# Tuning an antibody against acetolactate synthase

The starting design is an antibody Fv that rests its heavy-chain loops against acetolactate synthase from Desulfobulbus, on a patch where a helix runs alongside a strand. The effects described here come from structure prediction, so both the poses and the outcomes are computed and may differ from real binding.

The target, which may be one domain of the enzyme: MNTAILRLTVNNHPGVMLQICGLFARRAFNLEGIFCNAIDQGATSCIWLTVDETDKLEQVIKQLAKLEDVLAIEERDDARARIQEMEALMARIA

The starting antibody: VH: QITLKESGPTLVKPTQTLTLTCTFSGFKHKDYLVADSWIRQPPGKALEWLASIDDFGDTTNNPSLKSRLTVTKDTSKNQVVLTMTNMDPVDTATYYCARTPQKGENRGDFVIWGQGTLVTVSS VL: DIQMTQSPSSLSTSVGDRVTITCRASQDISNYLAWYQQKPGKAPKLLIYAASNLQSGVASRFSGSGSGTDFTFTISSLQPEDVATYFCQQGYSDGLTFGQGTKLEIK

Residues are numbered sequentially along each chain, without an antibody numbering scheme.

CDR-H1 follows the target strand. Heavy K30 and Y32 form backbone-to-backbone hydrogen bonds with target E75 and I73, respectively, while heavy H29 meets target R76 and heavy L33 lies against target A65, L71, A72 and I73. CDR-H2 covers the helix through heavy F56 and D58. From CDR-H3, heavy K103 reaches the target backbone where the helix gives way to a loop. This design is the first running best.

## 1. What does heavy K30R/F56Y do?

The pair is predicted to weaken binding greatly. In the starting design, heavy K30 lies against target E75, and the ring of heavy F56 rests on target E58, I61, K62 and A65 along the helix. After the changes, the antibody has no reliable placement.

Both substitutions look mild: arginine keeps the positive charge, and tyrosine adds only a hydroxyl. Because they arrive together, this variant cannot tell us how the cost is shared.

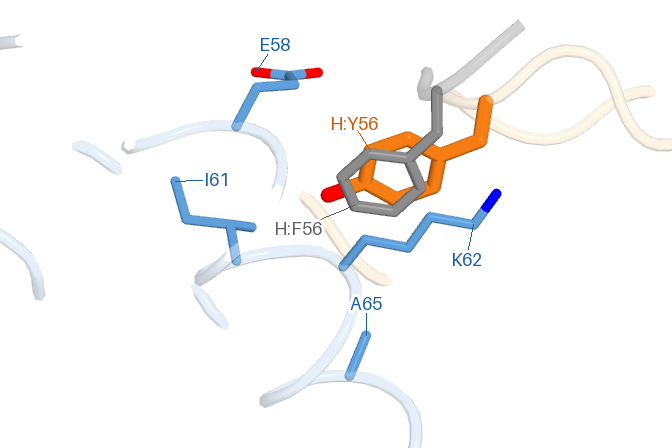
Heavy F56Y beside target E58, I61, K62 and A65, with the old side chain in gray, the new one in orange and target residues in blue. Here and below, any dashes link polar atoms that lie close in one sampled model; only those that persist from model to model count as bonds in the text.

## 2. How does heavy Y32V/F56S fare?

This variant is predicted to weaken binding. The ring of heavy Y32 ordinarily lies against target I61, I73 and E75, with its hydroxyl hydrogen-bonded to E75. Heavy F56 also touches target I61, so the two rings share a hydrophobic patch.

Valine and serine are much shorter, and the resulting pose is uncertain. Lost coverage of that patch is a plausible reason. The starting design remains the running best.

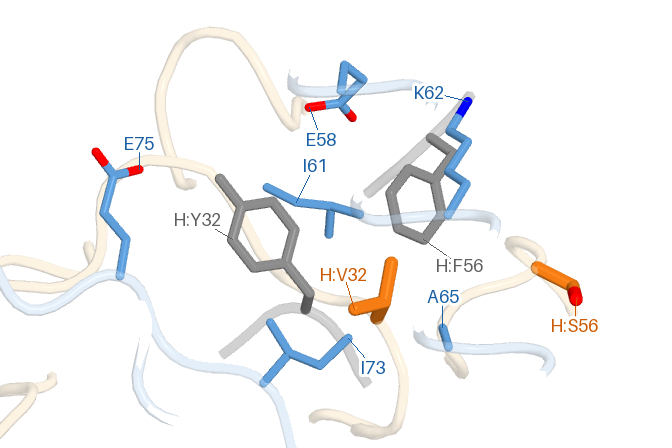
Heavy Y32V/F56S with target E58, I61, K62, A65, I73 and E75.

## 3. What about heavy F56Y alone?

By itself, F56Y is predicted to weaken binding sharply. Phenylalanine has a defined seat on the target helix, whereas the tyrosine version cannot be positioned with confidence.

The added hydroxyl may crowd the helix or become buried without a hydrogen-bond partner. Either way, this change is enough to produce a loss like that of variant 1, which leaves the effect of heavy K30R unknown.

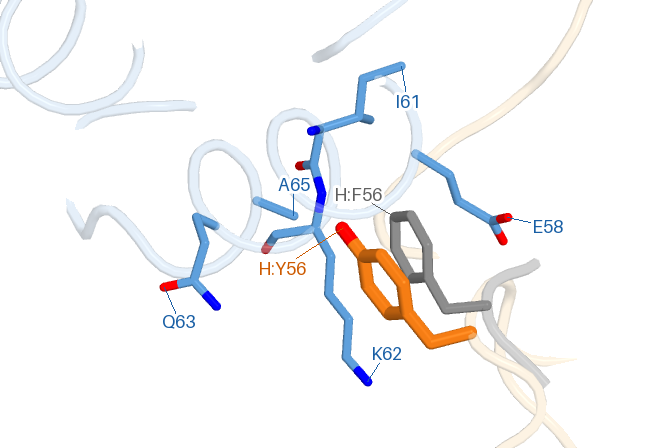
Heavy F56Y, laid onto the earlier design's pose, near target E58, I61, K62, Q63 and A65.

## 4. What happens with heavy H29L/Y32E?

Binding is predicted to weaken by a wide margin. Heavy H29 both rests on target R76 and hydrogen-bonds to it, a bond that leucine's side chain cannot make. At heavy position 32, glutamate would put a negative charge beside hydrophobic target I61 and I73 and acidic target E75.

That looks like a poor chemical match, but with two changes and no trustworthy pose, the explanation is only an inference.

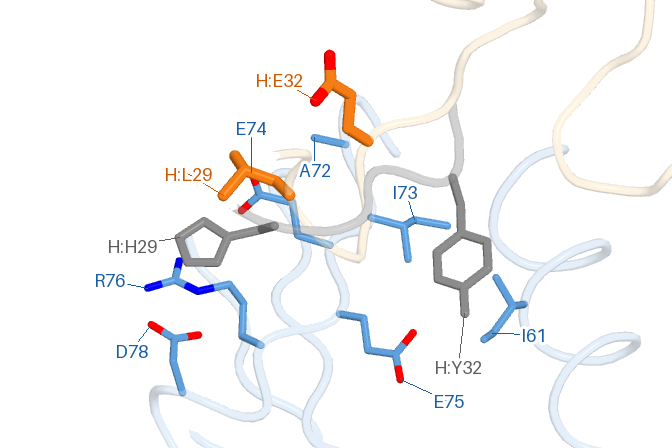
Heavy H29L/Y32E, laid onto the earlier design's pose, with target residues including I61, I73, E75 and R76.

## 5. Where does heavy H29Y/Y32S lead?

These changes are also predicted to weaken binding severely. They enlarge the ring facing target R76 while removing the one that lies on target I61 and I73, and the new arrangement is too uncertain to read contacts from.

Serine has a hydroxyl, as tyrosine does, but probably holds it too close to the backbone to reach target E75. The separate effect of heavy H29Y cannot be judged here.

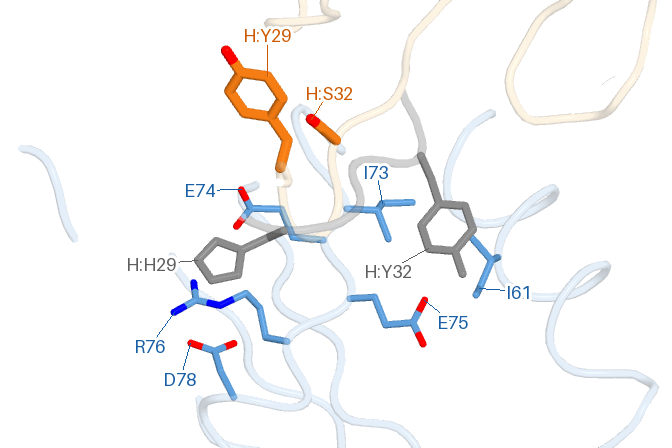
Heavy H29Y/Y32S, laid onto the earlier design's pose, with target I61, I73, E74, E75, R76 and D78.

## 6. How does heavy Y32F/D58S compare?

The combination is predicted to weaken binding, so the starting design stays. Heavy F32 keeps the packing against target I61, I73 and E75 and the backbone bond to I73, but it lacks the hydroxyl that bonds to E75. Heavy D58 forms a salt bridge with target K62, whereas S58 finds no lasting partner. Nearby, heavy F56 loses touch with target E58.

The aromatic packing largely survives, which suggests that the polar links contribute, although their shares cannot be separated.

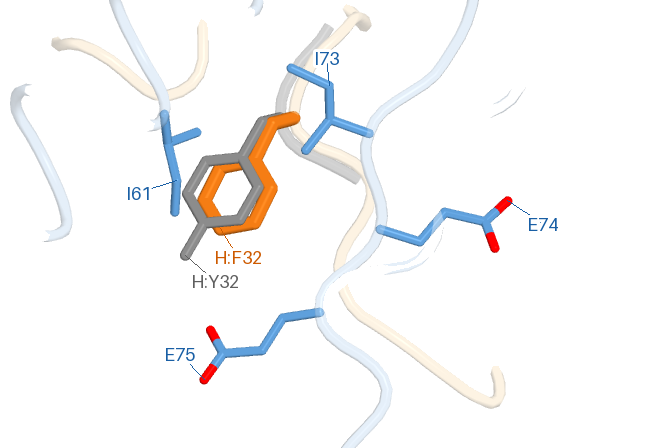
Heavy Y32F beside target I61, I73, E74 and E75.

## 7. What does heavy Y32V do on its own?

This single change is predicted to weaken binding greatly. Tyrosine spans target I61, I73 and E75, and with valine in its place no dependable pose emerges. Hydrophobic character alone seems insufficient, probably because valine lacks the reach, flat face and polar tip of tyrosine.

Curiously, the loss is larger than in variant 2, which also carries heavy F56S. The contacts do not explain that difference.

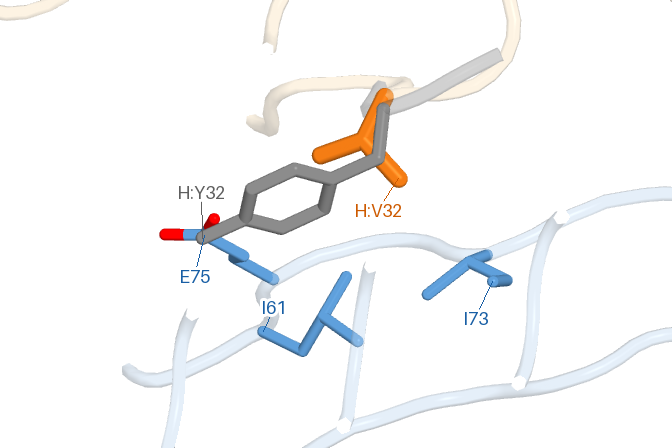
Heavy Y32V with target I61, I73 and E75.

## 8. What follows from heavy H29N/K30F?

A large weakening of binding is predicted. In the running best, these neighbors hold the end of the target strand, with heavy H29 against target R76 and heavy K30 against target E75. The variant's position on the target is unresolved.

Asparagine offers less packing surface than histidine, and phenylalanine removes a positive charge beside a glutamate. Either could unsettle the backbone pairing, and neither is carried forward.

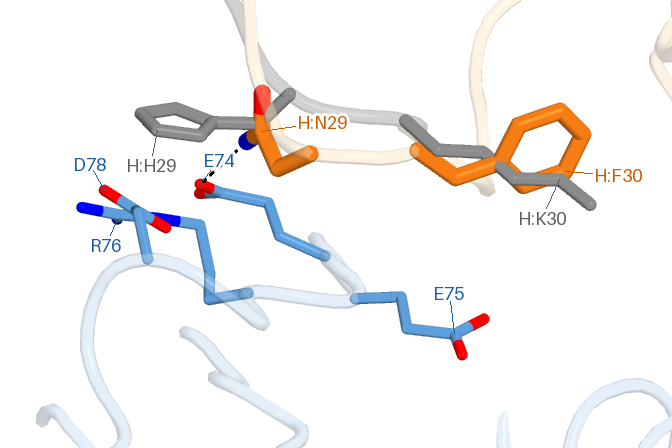
Heavy H29N/K30F near target E74, E75, R76 and D78.

## 9. What is the effect of heavy D58W?

Tryptophan here is predicted to weaken binding sharply. It removes the negative charge that pairs with target K62, and the antibody no longer settles into a clear pose.

Serine at this position also gives up the salt bridge, yet variant 6 keeps its pose and suffers less. Tryptophan's bulk may therefore add a problem beyond the missing charge.

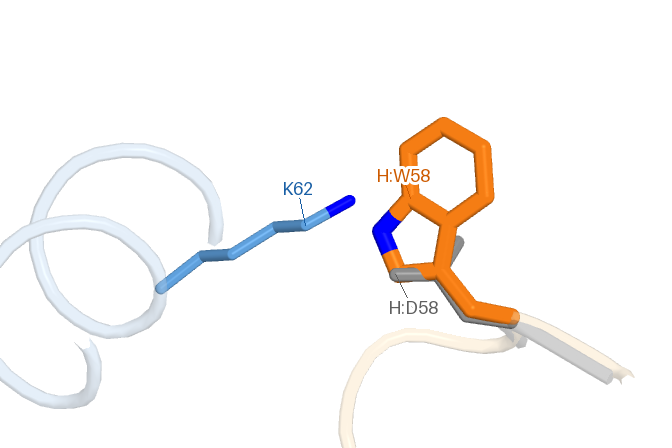
Heavy D58W, laid onto the earlier design's pose, beside target K62.

## 10. How does heavy H29F/K103R fare?

Together, these changes are predicted to strengthen binding, and the variant becomes the running best. Heavy F29 gives up histidine's hydrogen bond to target R76 but still lies against that residue. Heavy R103 keeps lysine's hydrogen bonds to the backbone of target A65 and V70, drops the one to L67 and gains packing against L71.

An aromatic face can sit favorably against arginine, which may make phenylalanine a good partner for target R76. The added contact with target L71 could also help, so the credit belongs to the pair.

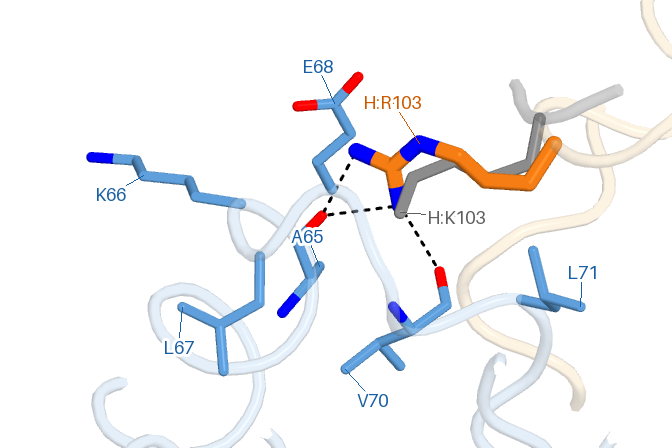
Heavy K103R among target A65, K66, L67, E68, V70 and L71.

## 11. What happens with heavy F56R?

Relative to the new running best, F56R is predicted to weaken binding. Phenylalanine covers target E58, I61, K62 and A65, while arginine makes no persistent contact. The neighboring salt bridge between heavy D58 and target K62 disappears too.

Arginine could in principle pair with target E58, but a flexible, charged chain seems a poor substitute for a nonpolar ring on this helix face. Phenylalanine stays.

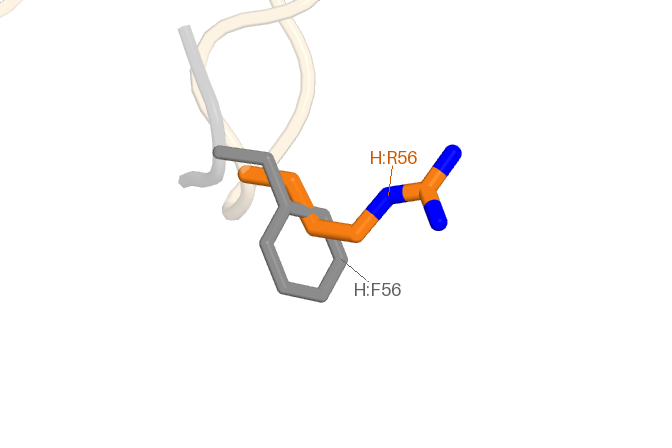
Heavy F56R, with the old binder laid onto the new pose and no target residue near enough to draw.

## 12. What does heavy F29Y/Y32H do?

Predicted binding is essentially unchanged, and the running best stays as it is. Heavy Y29 keeps the contact with target R76 and adds one with E74. Heavy H32 preserves tyrosine's packing on target I61 and I73, its backbone bond to I73 and its hydrogen bond to E75. It also rests against target E75, which tyrosine no longer does in the running best.

Meanwhile, heavy F56 loses target E58, and heavy D58 loses its salt bridge to target K62. Gains on the strand may offset losses on the helix. At least in this pairing, histidine appears able to stand in as a ring with a polar group.

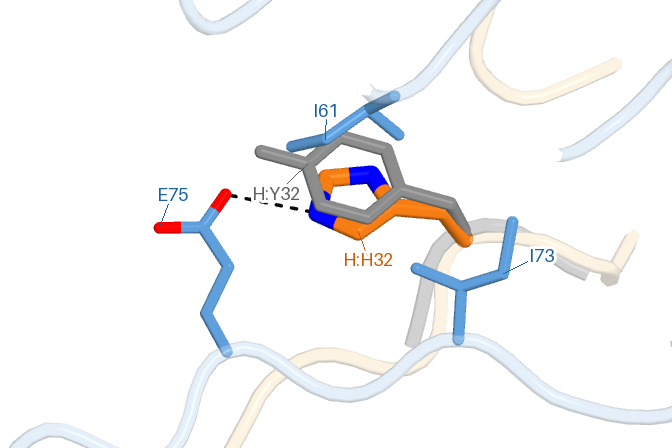
Heavy Y32H beside target I61, I73 and E75.

## 13. What about heavy D55S?

This change is predicted to strengthen binding and joins the running best. Heavy D55, in CDR-H2, has no stable contact with the target, and serine only grazes target E58. Elsewhere, heavy D31 stops packing against target E74.

These small shifts do not account for the gain. One possibility is that removing a negative charge eases repulsion from target E58. Another is that serine better suits the loop that presents heavy F56.

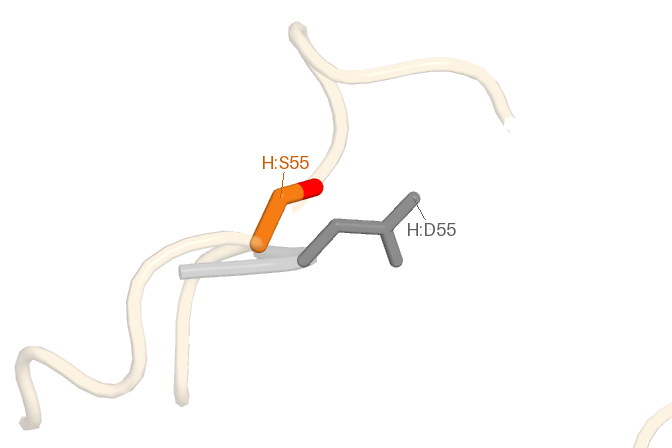
Heavy D55S, with no target residue close enough to be shown.

## 14. Where does heavy R103K/D109A lead?

Binding is predicted to strengthen, and both changes carry forward. In the running best, heavy R103 by now hydrogen-bonds to the backbone of target L67 as well as A65 and V70, and it lies against L71. The restored lysine does all the same things. Heavy position 109 has no steady contact as either aspartate or alanine, and heavy L33 loses a contact with target V70.

The contacts leave this gain unexplained. Heavy D109A might alter the shape or charge of CDR-H3, but it is not tested alone.

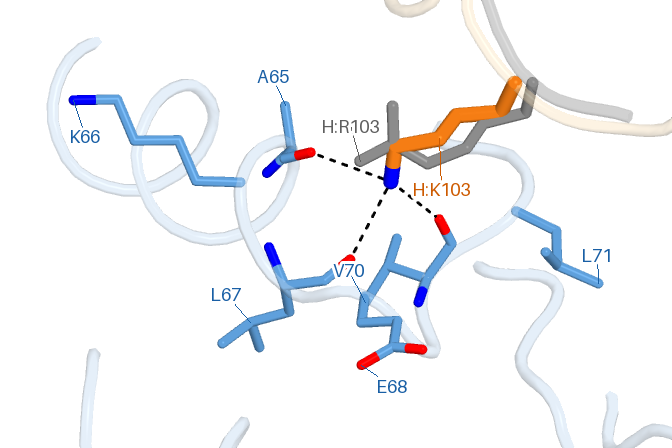
Heavy R103K among target A65, K66, L67, E68, V70 and L71.

## 15. How does heavy Y32L/K103E compare?

The pair is predicted to weaken binding greatly and is not kept. Heavy K103 donates hydrogen bonds to the target backbone at the end of the helix, where exposed carbonyl oxygens tend to welcome a positive charge. Glutamate reverses that charge and cannot donate those bonds. Leucine at heavy position 32 removes both the ring on target I61 and I73 and the hydroxyl that reaches E75.

No credible pose results, and either change could be responsible.

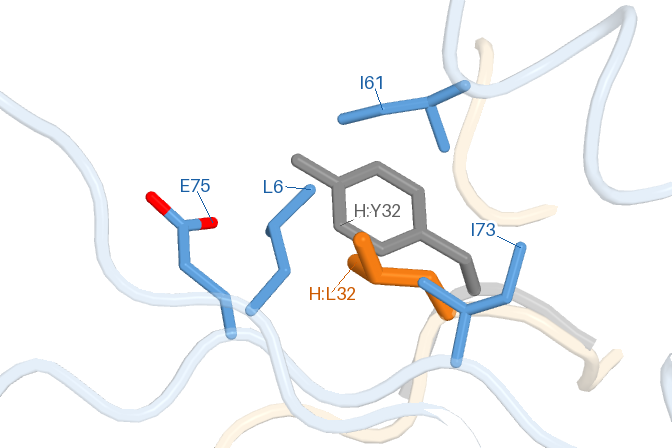
Heavy Y32L with target L6, I61, I73 and E75.

## The resulting design

The overall best is variant 14, which differs from the start by heavy H29F/D55S/D109A and leaves the light chain unchanged. It has a confidently modelled interface and is predicted to bind much more strongly than the starting design.

Its sequence: VH: QITLKESGPTLVKPTQTLTLTCTFSGFKFKDYLVADSWIRQPPGKALEWLASIDSFGDTTNNPSLKSRLTVTKDTSKNQVVLTMTNMDPVDTATYYCARTPQKGENRGAFVIWGQGTLVTVSS VL: DIQMTQSPSSLSTSVGDRVTITCRASQDISNYLAWYQQKPGKAPKLLIYAASNLQSGVASRFSGSGSGTDFTFTISSLQPEDVATYFCQQGYSDGLTFGQGTKLEIK

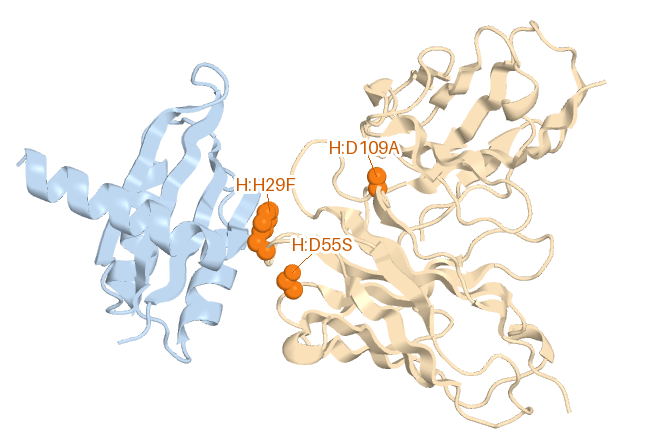
The whole final complex, with the target in pale blue, the binder in pale orange and side chains that differ from the start as orange spheres.

## What this target wants from a binder

Along the target strand, the predictions favor backbone pairing from heavy K30 and Y32, supported by hydrophobic heavy L33. Heavy position 32 does best with a ring that covers target I61 and I73 and can hydrogen-bond to E75: tyrosine, or possibly histidine. The leading designs also place an aromatic side chain at heavy position 29, against target R76.

On the helix, they favor phenylalanine at heavy position 56 and aspartate at heavy position 58, opposite target K62. At the helix end, heavy position 103 suits a positively charged hydrogen-bond donor, either lysine or arginine. Outside the main contacts, serine is preferred to aspartate at heavy position 55, and alanine at heavy position 109 is compatible with the best result.

The predictions argue against small, aliphatic or acidic residues at heavy position 32, tyrosine or arginine at 56, tryptophan at 58 and a negative charge at 103. Those warnings are firmest for heavy Y32V, F56Y, F56R and D58W, each of which is predicted to weaken binding on its own.